Engineer: The target is small ribosomal subunit protein bS16 from Planctomycetota: MAVKIRMTRMGRRHRPFFRINAVESKTSRDGRILEKLGHYDPIEKNAEKQLVLNLERIKFWMGQGAVPSETVAEILVRQGVECPQLAAKQARRDRARKTARKLGKPFTKAEKEAAAKAAEAAKAGEASA

The starting antibody Fv, numbered sequentially along each chain, is: VH: QITLKESGPTLVKPTQTLTLTCTFSGFLPGGAILTDSWIRQPPGKALEWLALIRIFGFSHNNPSLKSRLTVTKDTSKNQVVLTMTNMDPVDTATYYCARGEDEGPPEYWGQGTLVTVSS VL: DIQMTQSPSSLSTSVGDRVTITCRASQGIDDKLAWYQQKPGKAPKLLIYEASTLQSGVASRFSGSGSGTDFTFTISSLQPEDVATYFCQQYDNNIWTFGQGTKLEIK

The two are predicted to dock like this:
């Protein structure tokens, strides 16, 4: 059984709300929801209520082999959570970075900027709702 | 049905900064999480990816252009903005914005806007 | 960067013929490959994602296969409206790349 951890948009057309779920599927967008793992409410002004994660259950599912989506992986990095699947993906990117360095391209700066922007976006996006 | 529209100048002089805005309207079915991107195409040539940005404002830029590119996202305005500094005639291209799912490829594309860079 | 090499660069064939276009990645990308159709003056149209999944509303004569590094796009029976340039694109990481395109014409 392939399990993924995805963020899914819920709510009405003009009221965004996002749920983080463990889902069953490796090839379907409509995989069965196995467990609710948290939510993101961009309109919520209280930062502690805006992004809510059940880290214990997220770590449990990743320990069972669940793969987080790119958006969920970005959140987990911000929360300091290590992910074996993310480490394997990073190893492939590290090889690509090594090749870019031989060609003189500054690949590493983009990652540092992305991490900083994730922290800013988590704070900023809620105030404009 | 989602609709995308690129807006901004169509003529830019060398060394100037290009700013393009993509405005989204409509609604993606199925509760998808979105990845927004910018792609360009010089006349008669291949598509070239410029950047992507996700819901939390994390942008990833084409490494060959990344010092020239800034991408920001304003979820409240349903807009994604591309800024590209130090324009050169080789940057003449049709610029597209596009939207897809979190881990998905560009699914919905704007009609594109031709940006000509000349003296 | 993951380079995408598309073959052939151009193809001229007859209505009703089977068309095959290939795309090769410089490193493994699992099934994270998309195929696009682009007609002159228009934006690209997504036909296939995840290597083999047909986008909603796309004709069943289009198909894709492959995983890892070698991918194939097929039109089972070429129609006049399929004259276009076709692109593959990888999205396995956060640095996306397109193939150079294949221009398809009818004899």

Analyst: All structures and binding effects here are computed predictions, not experimental measurements.

Engineer: VH D102, in CDR-H3, hydrogen-bonds to target S69 and T71, including the T71 backbone. Would swapping the starting design for VH D102→R improve our hit?

Analyst: No, a predicted setback. The mutant has no reliable pose. Arginine is probably too long, and a poor replacement for a hydrogen-bond acceptor.

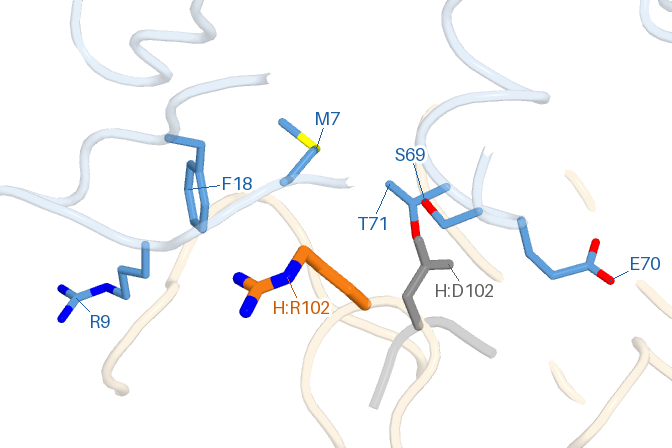
VH D102→R near target S69 and T71, with the old side chain gray, the new one orange and target residues blue. Only one of the repeated predictions is pictured each time, with dashes for its possible hydrogen bonds; the text goes by what most predictions agree on, which may be fewer bonds.

Engineer: VH S59, in CDR-H2, makes no lasting target contact. Would VH S59→K bind weaker or stronger?

Analyst: Probably neither; predicted binding is roughly equal, so serine stays. The pose shifts and VH I55 reaches target T71, but lysine finds no steady partner either.

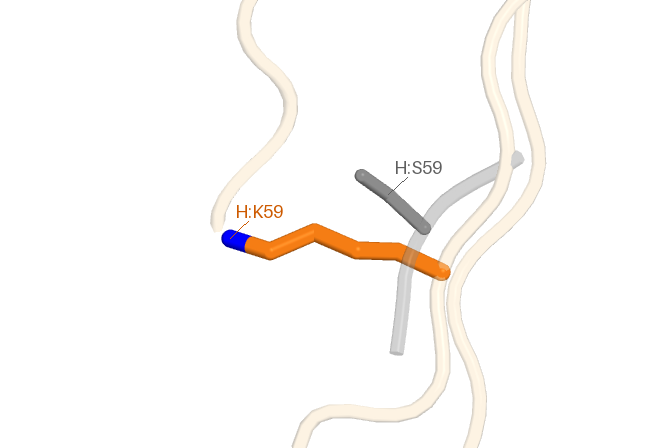
VH S59→K, with the old binder laid onto the new pose and no target residue close enough to draw.

Engineer: VH I33, in CDR-H1, rests against target M7, T8, F18 and T71. Is binding preserved with VH I33→V?

Analyst: Preserved and improved, by prediction, making this the incumbent. Valine touches the same residues in a shifted pose, so being one carbon smaller may let the loop settle more comfortably.

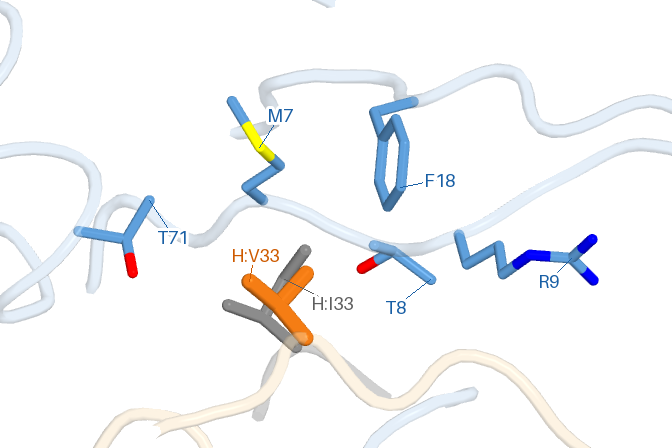
VH I33→V among target M7, T8, F18 and T71.

Engineer: VH R54, in CDR-H2, lies against target E70, T71 and E74, forming a salt bridge with E74. What's the outcome of VH R54→H?

Analyst: A large predicted reduction, with no dependable pose. Shorter and mostly uncharged, histidine probably cannot serve this acidic stretch of helix as arginine does.

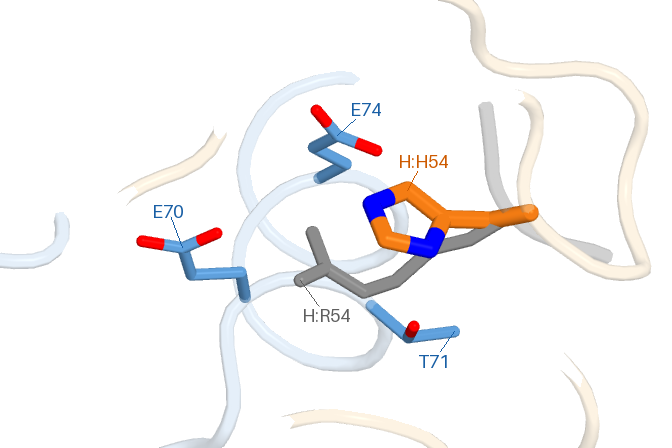
VH R54→H beside target E70, T71 and E74.

Engineer: VH E103, in CDR-H3, touches target S69 and E70. Is VH E103→Q neutral for binding?

Analyst: No, it's predicted to be detrimental, and the mutant's placement is uncertain. Glutamine is nearly the same shape, which suggests the negative charge matters.

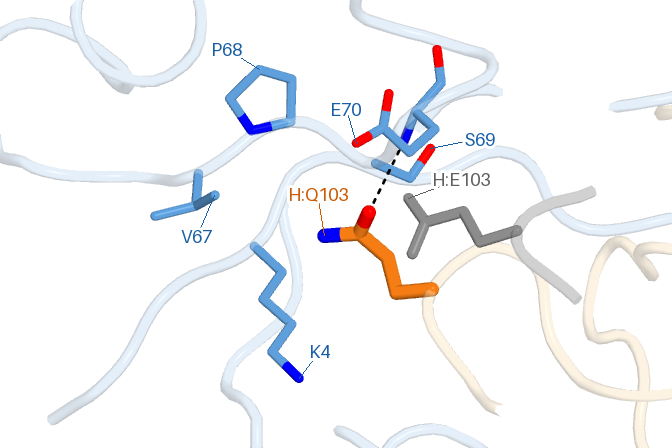
VH E103→Q near target K4, S69 and E70.

Engineer: VH E101, also in CDR-H3, leans on target R29 in a salt bridge. Would adopting VH E101→W improve our hit?

Analyst: No, a computed setback. No convincing pose emerges, perhaps because the bulky indole is hard to accommodate.

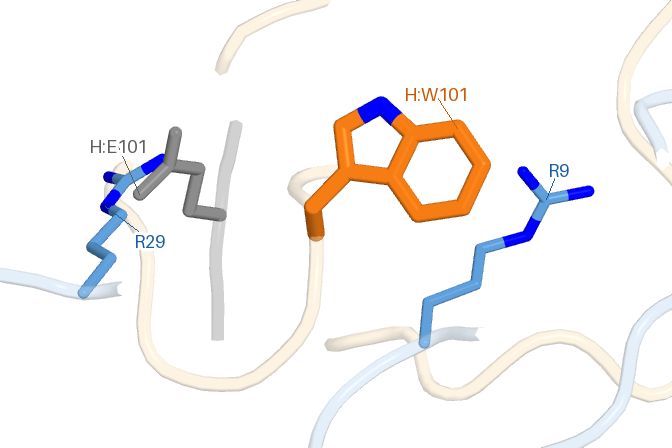
VH E101→W with target R9 and R29.

Engineer: VL N94, in CDR-L3, hydrogen-bonds to target E70. Would VL N94→D bind weaker than the incumbent, or stronger?

Analyst: Weaker, the prediction says. The pose shifts, and aspartate sits close to target E70, apparently trading a hydrogen bond for repulsion between like charges.

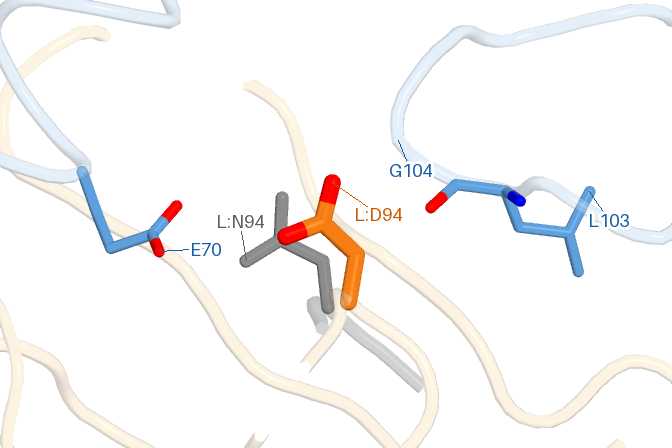
VL N94→D near target E70, with the old binder laid onto the new pose.

Engineer: Back to VH E101 and its salt bridge with target R29. Is binding preserved with VH E101→S?

Analyst: It's predicted to be preserved and improved, so this becomes the incumbent. Serine has no stable contact, but the pose shifts and VH E103 gains a salt bridge with target R6. VH R54 leaves target T71, and VH D102 loses its bond to that residue's backbone. A small, uncharged side chain may free the loop to pair better elsewhere.

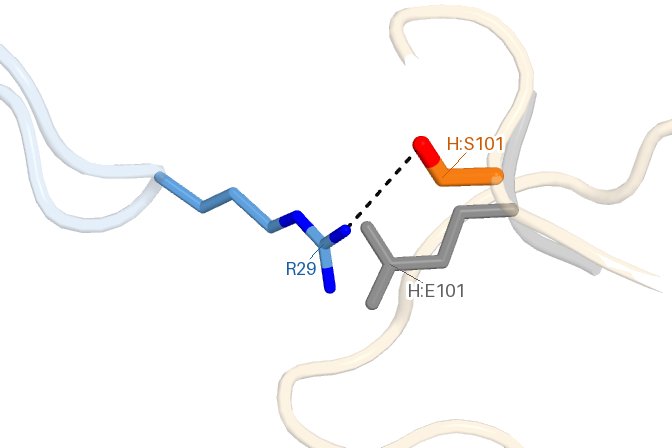
VH E101→S with target R29.

Engineer: VH D102 still hydrogen-bonds to target S69 and T71. What's the outcome of VH D102→Q?

Analyst: A large reduction in predicted binding, without a trustworthy pose. Glutamine can hydrogen-bond, but these hydroxyls seem to need a short carboxylate.

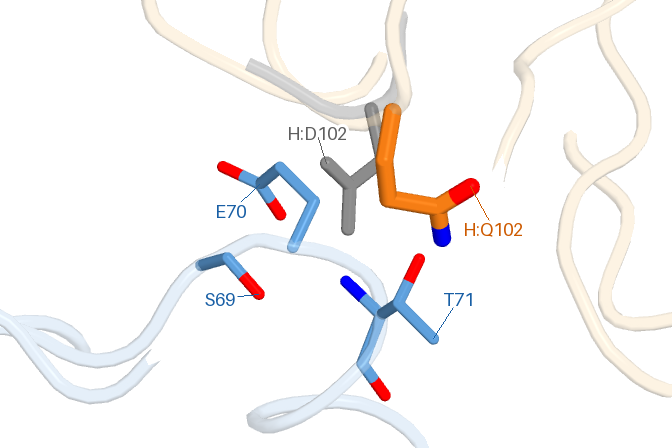
VH D102→Q near target S69 and T71, with the mutant laid onto the earlier design's pose.

Engineer: VH V33 contacts target M7, T8, F18 and T71. Is the reversal, VH V33→I, neutral?

Analyst: No, it's modelled as detrimental. In a shifted pose, isoleucine retains only target M7 and F18. VH F56 gains target L51, while VH R54 loses its packing against target E74. Again, the extra carbon appears to fit less well.

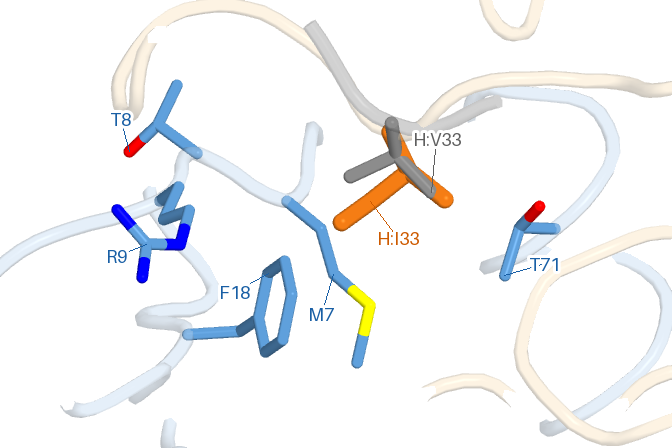
VH V33→I among target M7, T8, F18 and T71.

Engineer: Would VH D102→H, replacing the hydrogen-bond partner of target S69 and T71, improve our hit?

Analyst: No, a major predicted setback, and the mutant cannot be placed confidently. Like arginine and glutamine, histidine is larger than aspartate and lacks its negative charge; either difference could be responsible.

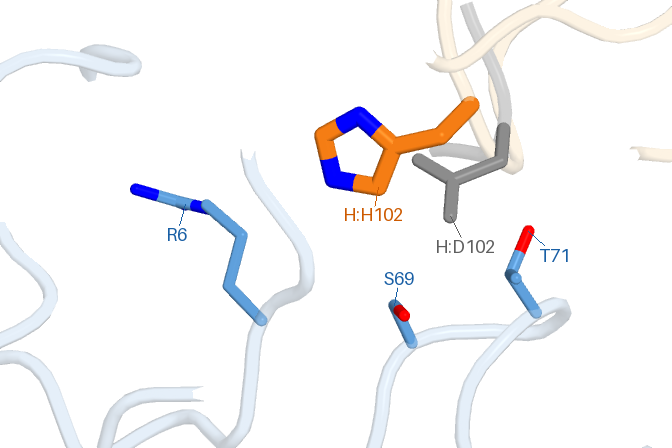
VH D102→H near target R6, S69 and T71, with the mutant laid onto the earlier design's pose.

Engineer: VH S101 has no regular partner on the target. Would VH S101→D bind weaker or stronger?

Analyst: It's expected to be weaker. The salt bridge to target R29 returns, VH E103 gains one with target K4, and target T71 contacts VH R54 while losing VH V33. Those contacts don't readily explain the drop, though both acids at this position trail serine.

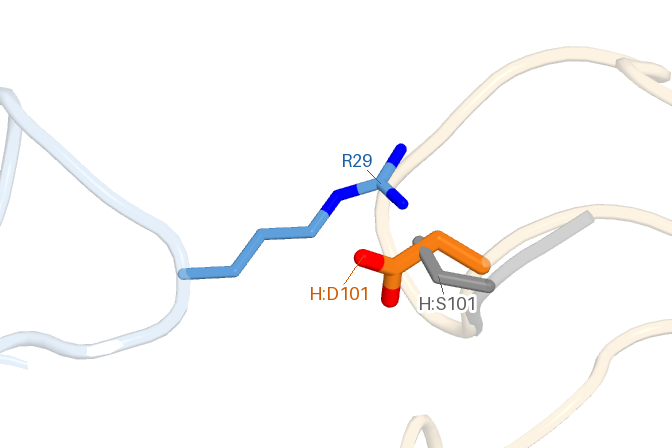
VH S101→D with target R29.

Engineer: VH E103 pairs with target R6 and touches target S69. Is binding preserved with VH E103→W?

Analyst: No, predicted binding is reduced. Tryptophan lies against target R6, R29 and S69, and neighboring contacts rearrange, but the salt bridge is gone. Together with the glutamine result, this suggests packing cannot replace the charge.

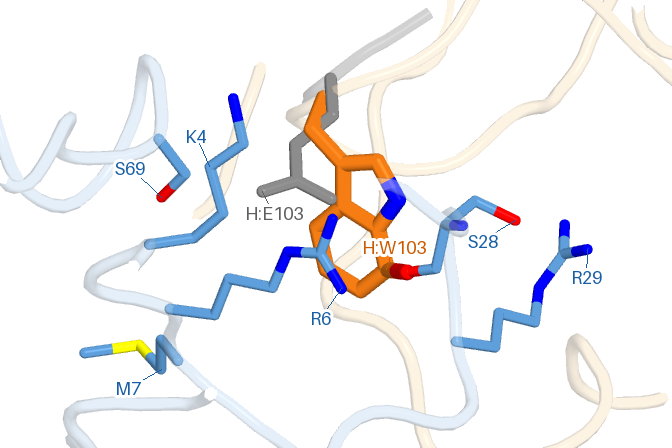
VH E103→W near target R6, R29 and S69.

Engineer: VH F27, in CDR-H1, sits against target R13. What's the outcome of VH F27→N?

Analyst: A steep computed reduction. Asparagine holds no consistent contact, probably because it lacks the broad aromatic face that can lie along an arginine.

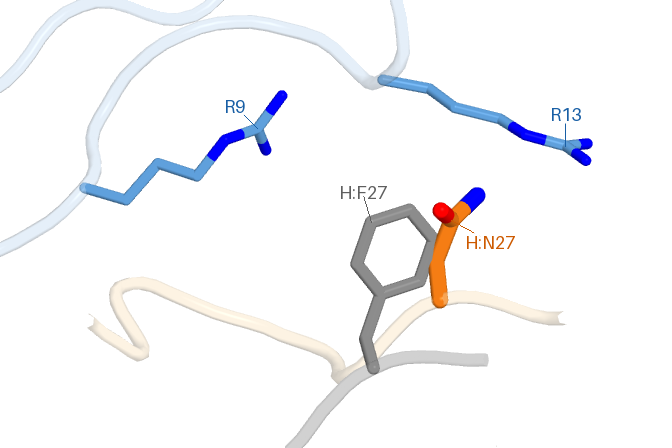
VH F27→N with target R9 and R13.

Engineer: VH I55, in CDR-H2, nestles against target F18 and Y40. Is VH I55→L a neutral substitution?

Analyst: Yes, neutral by prediction, so isoleucine stays. Leucine keeps both contacts and adds target T71. This aromatic patch seems to accept either hydrophobic shape.

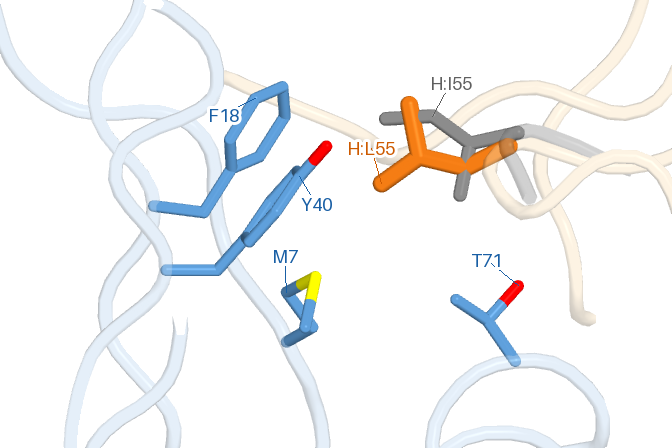
VH I55→L among target F18, Y40 and T71.

Engineer: VH L34, in CDR-H1, has no persistent target contact. Would swapping the incumbent for VH L34→E improve our hit?

Analyst: Yes, a large predicted improvement, and it is carried forward. Glutamate forms a salt bridge with target R9, which VH F27 now touches too. VH I55 gains target M7 and T71, while VH V33 loses the latter. Giving that arginine a charged partner is the likeliest explanation.

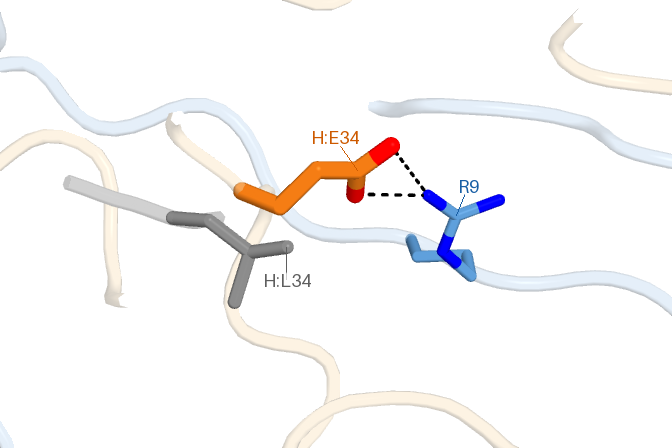
VH L34→E with target R9.

Engineer: VH F56, in CDR-H2, presses against target M7, Y40, T71 and I75. Would VH F56→L bind weaker or stronger?

Analyst: Probably neither; the predictions are about equal, so phenylalanine stays. Leucine keeps only target Y40 and I75, while VH E107 gains a salt bridge with target R29. The smaller hydrophobe may suffice, or the new bridge may compensate.

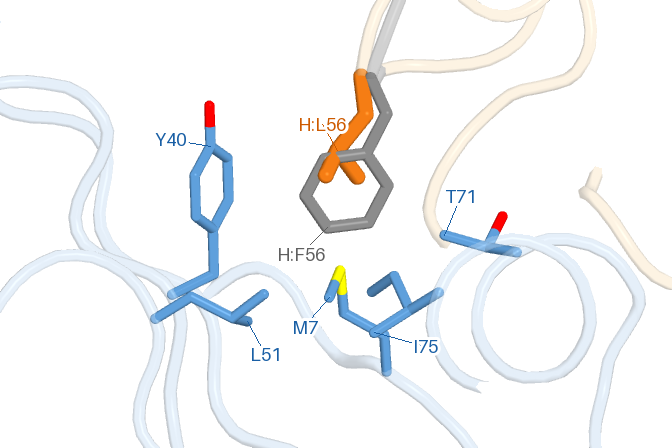
VH F56→L among target M7, Y40, T71 and I75.

Engineer: Which design is best overall?

Analyst: The one carrying VH I33→V, L34→E and E101→S. It is predicted to bind far better than the start, with a confidently modelled interface: VH: QITLKESGPTLVKPTQTLTLTCTFSGFLPGGAVETDSWIRQPPGKALEWLALIRIFGFSHNNPSLKSRLTVTKDTSKNQVVLTMTNMDPVDTATYYCARGSDEGPPEYWGQGTLVTVSS VL: DIQMTQSPSSLSTSVGDRVTITCRASQGIDDKLAWYQQKPGKAPKLLIYEASTLQSGVASRFSGSGSGTDFTFTISSLQPEDVATYFCQQYDNNIWTFGQGTKLEIK

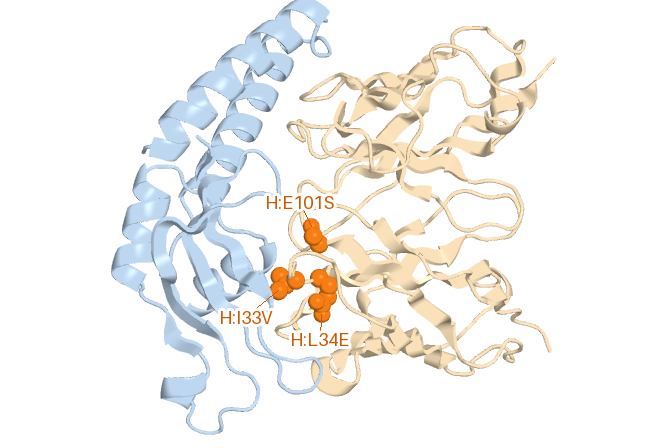
The whole final complex, with the target pale blue, the binder pale orange and side chains that differ from the start as orange spheres.

Engineer: What does this target want from a binder?

Analyst: The predictions favor acids facing its basic strands: VH E34 for target R9, and VH E103 for target K4 and R6. Its acidic helix prefers the long, positive VH R54 against E70 and E74. Target S69 and T71 favor the short carboxylate of VH D102 over every replacement tried.

They also favor hydrophobic cover for target M7, F18, Y40 and I75, from a compact valine at VH 33 and larger side chains at VH 55 and 56, each of which tolerates leucine. The aromatic VH F27 is worth keeping beside target R9, whose backbone hydrogen-bonds to that of VH G31.

They disfavor removing those charges or the VH F27 ring, and placing an acid at VL 94 next to target E70. At VH 101, they argue against bulk and prefer small, uncharged serine, even though an acid there can form a salt bridge.